Researcher: The target is mitochondrial Cx9C motif-containing protein 4 from leotiomyceta: MVSRANTSAWNAADSPQGVKDDLKTDPPCHSRACAIQDCLQKSNYSEDKCRSQVDALYECCNEFYKQNGDSASTVSCPKVSLLRLKMKQRAQGL
The starting nanobody, numbered sequentially along its chain, is: QVQLVESGGGMVQPGGSLRLSCAASGFTFRSSDMSWVRRAPGKGPEWVSTILRGSSDTSYADSVKGRFTISRDNAKNTLYLQMNSLKPEDTALYYCARVLFPAGDGGYAHWGQGTQVTVSS

Folding the sequences together gives this model.
């Protein structure tokens, strides 16, 4: 899905952003999802170059489910079961 | 170049079974997380299941849990979806996807052409 992901305000790799601010967007965590899309386009879809943006999204998504419950949803985040599986994988060093 | 080719779709009656296959080439299959995603008529993509690289850890959407089983054969570079107890709401075009990062209904790097599954009497 195409959004305002191309604006400089969505570049999470170059600026620290509080999870609290990114939970308040509509949809929640939208800015971090947009930052990944920007990074993928700039890197010719090389995920290795976008790992920090992916980690930033997962941090936001984890807090989203913590605050809203496992049954909540946002189009910016994977289902909670998949999120937890991916975070476990990444904690093991990938 | 990356290629993903789904097969095994078809028409089946409710309660029936199908096994989908996805032949992968052009990337290191065993180092990639893989997903099945489906698109029902008039709807957007819906995540079905993911199997992780290396560990064979799996995850399923609630709507298919207990009925569908994702698996992979790294020696054959092939992803599978065993679909049992099929229902009319499972009717969809089923895609094999190489995962870069899962996010909602996006974040997949490469998609196949899809294989049609139709469940009707």
């Amino acid at each position: 899905m195409v959004s305002r992901a191309n604006t400089s305000a969505w570049n999470a790799a170059d600026s620290p952003q509080g999870v609290k601010d990114d939970l308040k967007t509509d949809p929640p965590c939208h800015s971090r999802a947009c930052a990944i899309q920007d990074c993928l386009q700039k890197s010719n879809y090389s995920e290795d170059k976008c790992r920090s943006q992916v980690d930033a999204l997962y941090e936001c998504c984890n807090e989203f489910y913590k605050q809203n419950g496992d049954s909540a949803s946002t189009v910016s985040c994977p289902k909670v079961s998949l999120l937890r599986l991916k975070m476990k994988q990444r904690a093991q060093g990938l | 170049q990356v290629q993903l080719v789904e097969s095994g779709g078809g028409m089946v009656q409710p309660g029936g079974s199908l096994r989908l296959s996805c032949a992968a080439s052009g990337f290191t299959f065993r180092s990639s997380d893989m997903s099945w995603v489906r698109r029902a008529p008039g709807k957007g993509p819906e995540w079905v299941s993911t199997i992780l690289r290396g560990s064979s850890d799996t995850s399923y959407a609630d709507s298919v849990k207990g009925r569908f089983t994702i698996s992979r054969d790294n020696a054959k570079n092939t992803l599978y979806l065993q679909m049992n107890s099929l229902k009319p709401e499972d009717t969809a075009l089923y895609y094999c996807a190489r995962v870069l990062f899962p996010a909602g209904d996006g974040g997949y790097a490469h998609w196949g052409q899809g294989t049609q599954v139709t469940v009707s009497s």

Modeller: The structures and binding outcomes here are all computed predictions, presumably reasonable but not measured.

Researcher: Does A103K, in the binder's CDR3, weaken or strengthen binding?

Modeller: Neither; predicted binding is steady. Alanine only grazes the target's L57 and its loop from V75 to P78. Lysine brushes the same loop and target Q37, apparently finding no firm partner for its length or charge. The starting design remains the baseline.

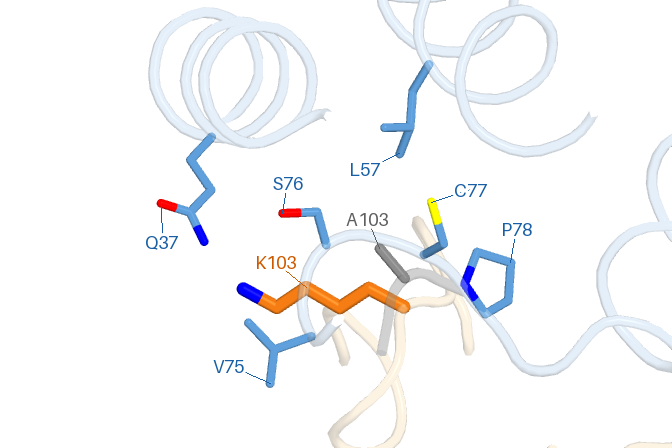
A103K near target Q37, L57 and V75 to P78, with the old side chain gray, the new one orange and target residues blue. Dashes in these pictures mark polar contacts in a single prediction; only those that persist from model to model count as bonds in the text.

Researcher: Would F101Y/A103T, both in CDR3, be worth keeping?

Modeller: Yes, predicted binding improves, and this candidate becomes the baseline. F101 lies against the target's helical residues I36, L40, V54 and L57. Tyrosine keeps all but L57 and adds a hydrogen bond to target Q37, suiting a hydrophobic patch with a polar edge. Threonine rests against target S76, which alanine only skimmed. This comparison cannot divide the credit between them.

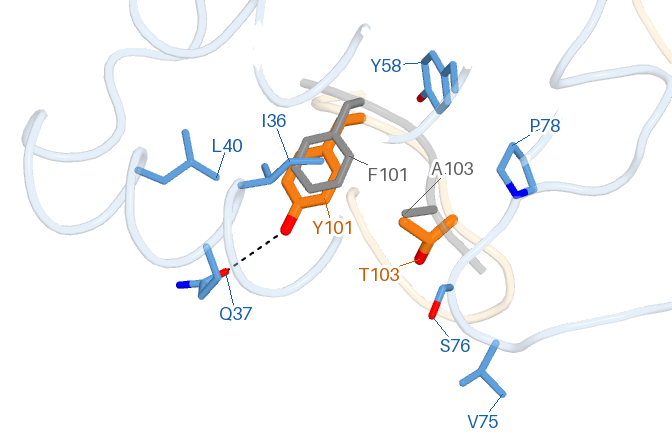
F101Y/A103T with target I36, Q37, L40 and S76.

Researcher: Tell me whether L52K/G104D, in CDR2 and CDR3, compromises or helps binding.

Modeller: Predicted binding is severely compromised. L52 sits against the target's helical L85 and Q89, while G104 makes backbone hydrogen bonds with target V75 and C77. The mutant cannot be placed reliably, so its contacts are unknown and neither mutation can be singled out.

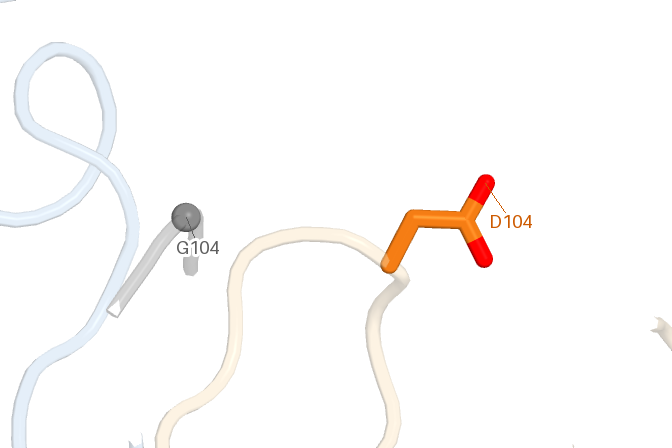
G104D, with the old binder laid onto the new pose.

Researcher: What is the expected outcome of L52D alone, relative to the baseline?

Modeller: Binding is likely much impaired, and again no dependable pose emerges. Leucine's packing against target L85 and Q89 suggests that this position needs a hydrophobic side chain, where a short, charged one would be costly to bury.

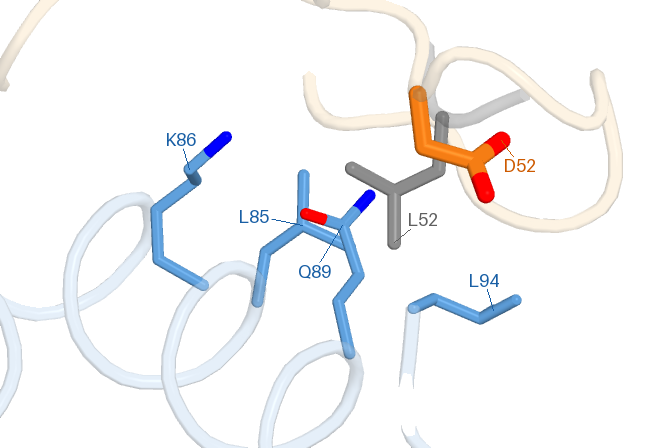
L52D with target L85, K86, Q89 and L94.

Researcher: What does P102F, in CDR3, do to affinity?

Modeller: It raises predicted affinity and joins the baseline. Proline contacts target L82 and K86. Phenylalanine keeps both, reaches target P78 and hydrogen-bonds through its backbone to target Y58. The larger ring plausibly fills the space between loop and helix better.

Elsewhere, binder L52 gains contact with target K86, and binder R53 makes a backbone hydrogen bond to target Q89, though it nears the target's like-charged R90. The binder gives up the hydrogen bonds from its D33 and S59 to target Q89 and S81, respectively, and its W47 leaves target L82.

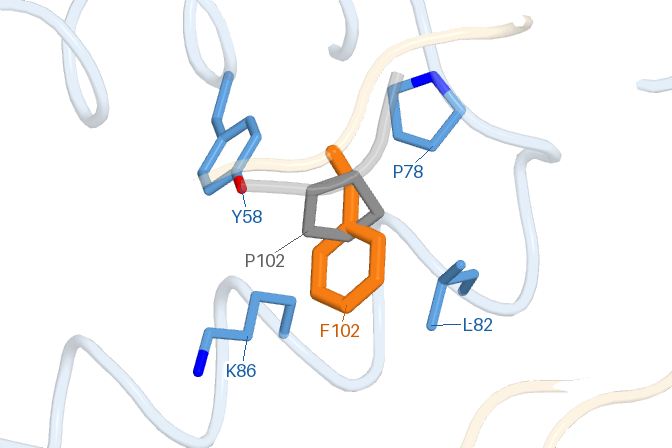
P102F with target Y58, P78, L82 and K86.

Researcher: Is the D57E candidate, changed in CDR2, a stronger or weaker binder than the baseline?

Modeller: Neither; it is predicted to bind about equally, so D57 stays. The pose shifts, but both acidic side chains lean on target L85, suggesting there is room for the extra length.

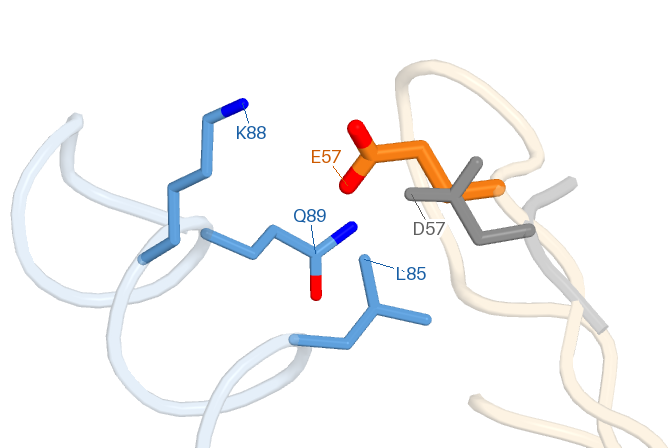
D57E with target L85, K88 and Q89.

Researcher: Does D57L/Y101V weaken or strengthen binding?

Modeller: It greatly weakens predicted binding. In a shifted pose, the new leucine keeps target L85 and adds K88 and Q89. Valine retains target I36 and V54 but loses L40 and the hydrogen bond to Q37. Binder Y108 moves against those last two, while binder L100 leaves target L40 and E47, and binder D62 loses its salt bridge to target K79. Either mutation, or both, could be responsible.

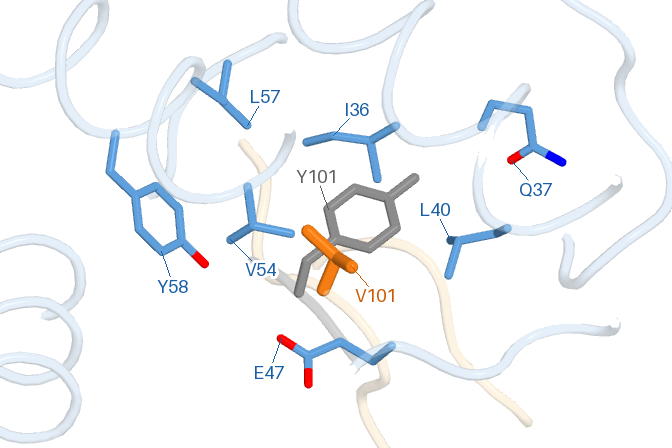
Y101V with target I36, Q37, L40 and V54.

Researcher: If G104E were adopted, would it be worth keeping?

Modeller: Yes, modelled binding improves, and it is carried forward. Glutamate preserves glycine's backbone hydrogen bonds with target V75 and C77 and adds packing against V75. Binder W47 also regains target L82. No new salt bridge appears, so the benefit may come from added contact surface more than charge.

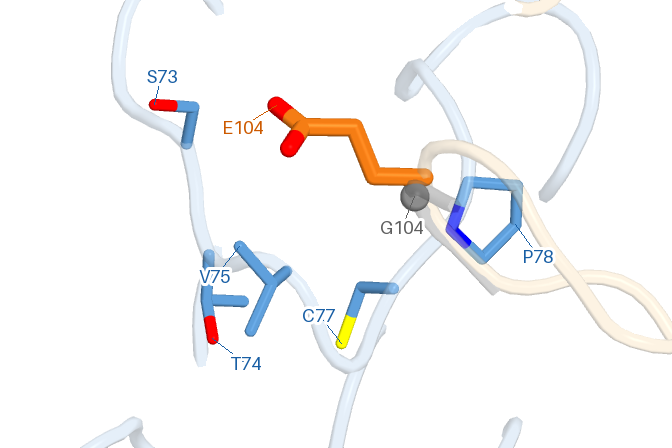
G104E with target S73, T74, V75, C77 and P78.

Researcher: Tell me whether F102T compromises or helps binding.

Modeller: It badly compromises predicted binding. Phenylalanine spans target P78, L82 and K86, whereas the threonine candidate has no trustworthy placement. A small polar side chain probably cannot cover that largely nonpolar surface.

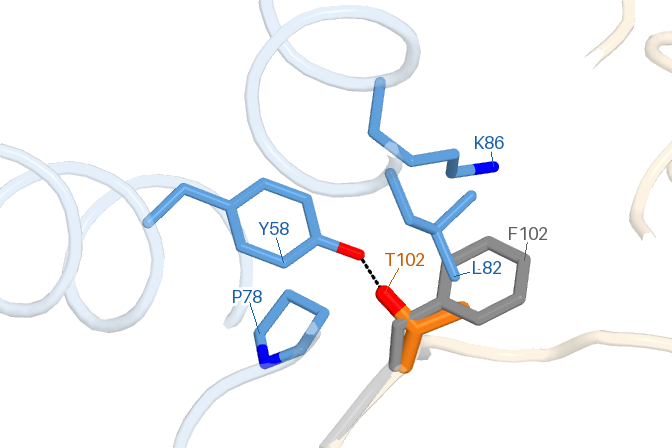
F102T with target Y58, P78, L82 and K86.

Researcher: Report the expected outcome of S55T, in CDR2.

Modeller: Binding is likely comparable to the baseline. Serine hardly reaches target Q89, while threonine hydrogen-bonds to it, and binder F102 gains packing against target Y58. The new bond may merely replace one to water. S55 stays.

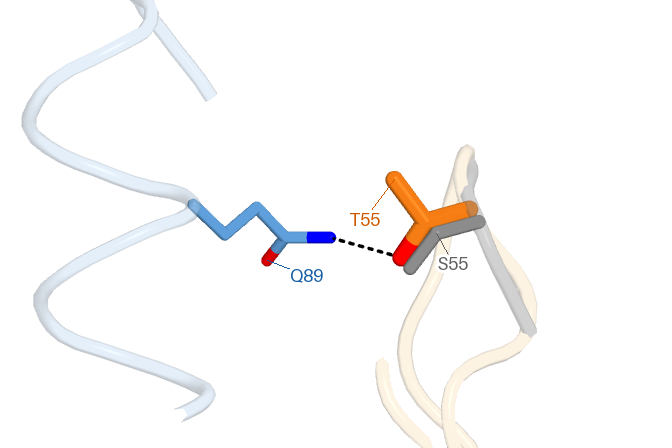
S55T with target Q89.

Researcher: What does L100Y, in CDR3, do to affinity?

Modeller: It reduces predicted affinity. Tyrosine keeps leucine's contacts with target L40 and E47 and adds Y45, while binder Y101 picks up target L57. These added contacts do not explain the decline.

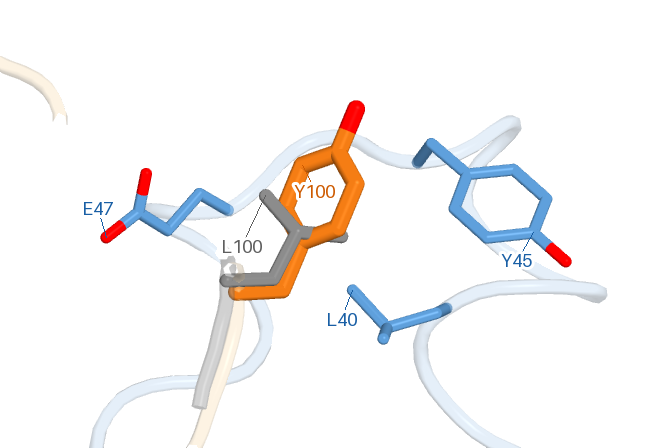
L100Y with target L40, Y45 and E47.

Researcher: Does the reversion T103A make a stronger or weaker binder?

Modeller: A much weaker one, by prediction. Both residues contact target S76. Binder D105 gains packing and a backbone hydrogen bond with target V75, and binder Y101 reaches target L57. However, binder S59 leaves target L82, and framework residues Y60 and D62 lose their backbone hydrogen bond and salt bridge to target K79. Threonine therefore matters in this baseline, perhaps by shaping CDR3 so that the framework also meets the target.

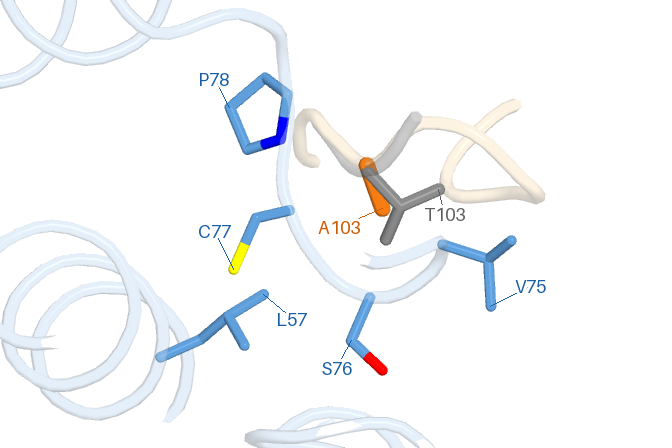
T103A with target L57 and V75 to P78.

Researcher: Does Y101V on its own weaken or strengthen binding?

Modeller: It weakens modelled binding. Valine holds target I36 and V54 and adds Y58, but gives up L40 and the bond to Q37. Binder L100 also leaves target L40. Target K79 trades binder Y60 and D62 for a salt bridge with binder E104, and binder S59 bonds to target S81. Those gains apparently cannot replace tyrosine's reach across the patch.

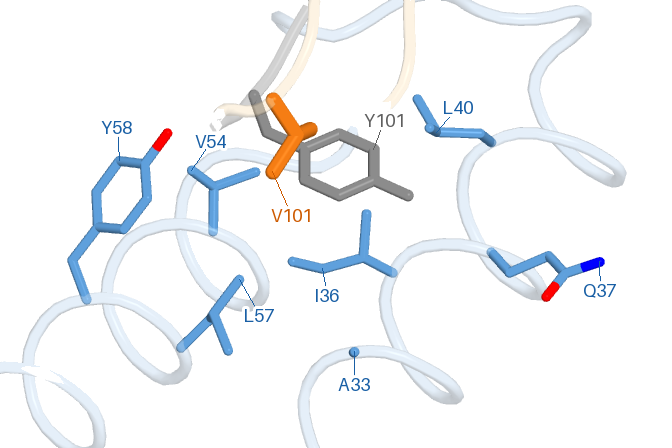
Y101V with target I36, Q37, L40, V54 and Y58.

Researcher: Would Y101S/E104H be worth adopting?

Modeller: No, predicted binding declines sharply. In the baseline, Y101 covers the target's patch around I36, and E104 pairs with the backbone of target V75 and C77. The mutant's pose is too uncertain to read. Losing the ring is a plausible cause, but histidine's share is unknown.

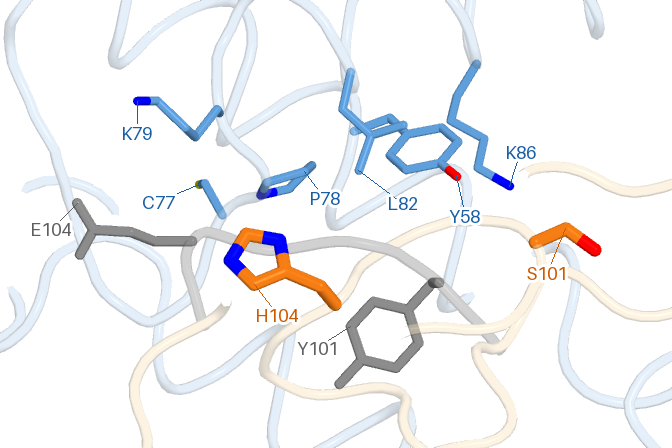
Y101S/E104H, with the old binder laid onto the new pose, near target Y58, C77, P78, K79, L82 and K86.

Researcher: Tell me whether F102I compromises or helps binding.

Modeller: Computed binding is heavily compromised. Isoleucine still touches target P78, L82 and K86 and keeps the backbone bond to Y58, although binder E104 loses its backbone bond with target V75. That hardly explains so large a drop. Like threonine, isoleucine branches next to the backbone and may fit less well than a flat ring.

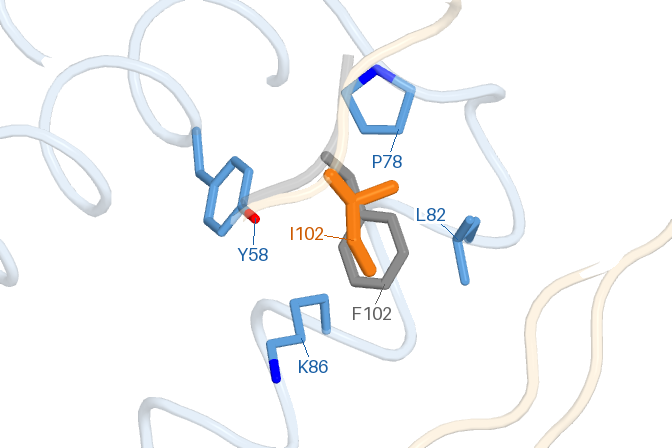
F102I with target Y58, P78, L82 and K86.

Researcher: What outcome is expected for T103Y?

Modeller: Binding is likely far below the baseline. Threonine nestles against target S76, while the tyrosine candidate yields no reliable arrangement. A bulky, rigid ring may not fit beside that loop.

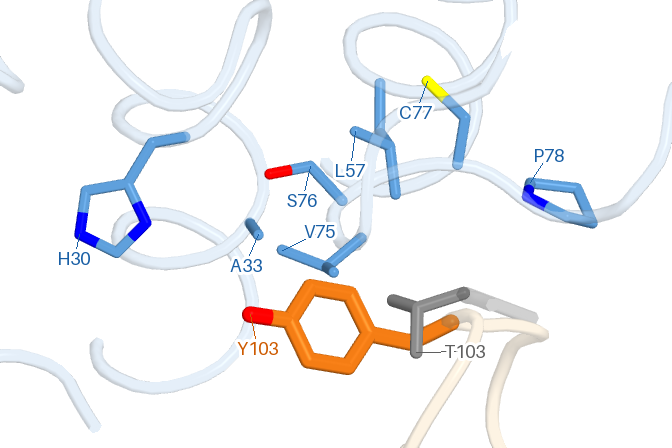
T103Y with target H30, A33, L57 and V75 to P78.

Researcher: What does D57L alone do to affinity?

Modeller: It greatly reduces predicted affinity. Leucine contacts target L85 as aspartate does, and binder Y101 and F102 gain target L57 and Y58, respectively. But binder Y60 and D62 lose their hold on target K79. Since glutamate is tolerated, an acidic residue here may help orient the binder against this lysine-rich stretch of the target.

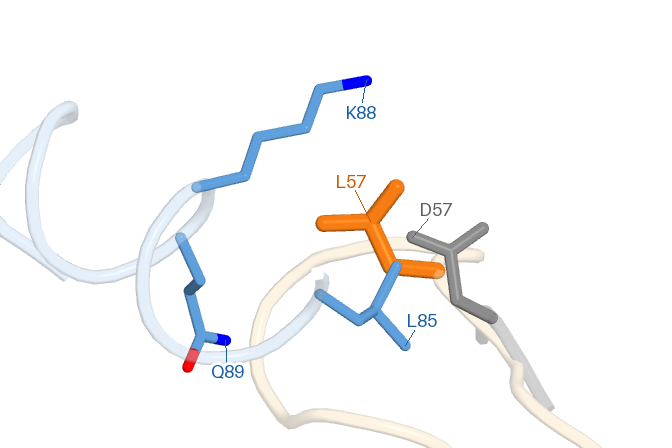
D57L with target L85, K88 and Q89.

Researcher: Which design is best overall?

Modeller: The one carrying F101Y/P102F/A103T/G104E. It is predicted to bind far better than the start, with a confidently modelled interface.
Its sequence is: QVQLVESGGGMVQPGGSLRLSCAASGFTFRSSDMSWVRRAPGKGPEWVSTILRGSSDTSYADSVKGRFTISRDNAKNTLYLQMNSLKPEDTALYYCARVLYFTEDGGYAHWGQGTQVTVSS

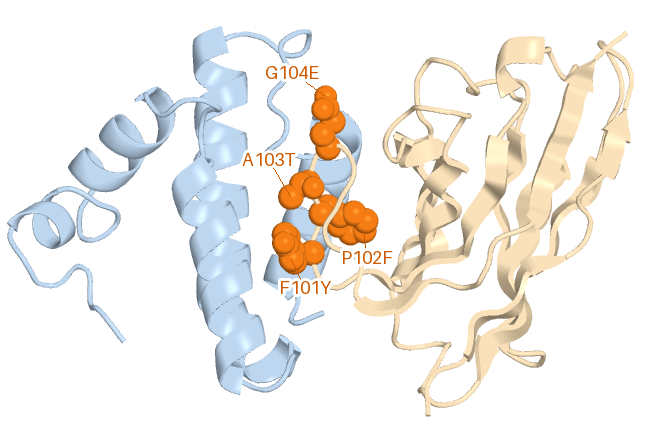
The whole final complex, with the target pale blue, the binder pale orange and side chains that differ from the start as orange spheres.

Researcher: What does this target want from a binder?

Modeller: The predictions favor an interface centred on CDR3. Leucine at 100 and tyrosine at 101 cover the helical patch around target L40, with the tyrosine also bonding to target Q37. Phenylalanine at 102 lies against target P78, L82 and K86. Compact threonine at 103 meets target S76, and glutamate at 104 adds packing while keeping the backbone pairing with target V75 and C77.

Outside CDR3, they favor a hydrophobic residue at binder position 52 and an acidic one at 57, both beside target L85. The best design also has a salt bridge from binder D33 to target K86, and links from binder Y60 and D62 to target K79 that several poorer candidates lose.

On the binder, the predictions argue against aspartate at 52, leucine at 57, tyrosine at 100, giving up the aromatic rings at 101 or 102, and alanine or tyrosine at 103. Extra contacts alone do not guarantee better predicted binding, so each mutation needs judging across the whole interface.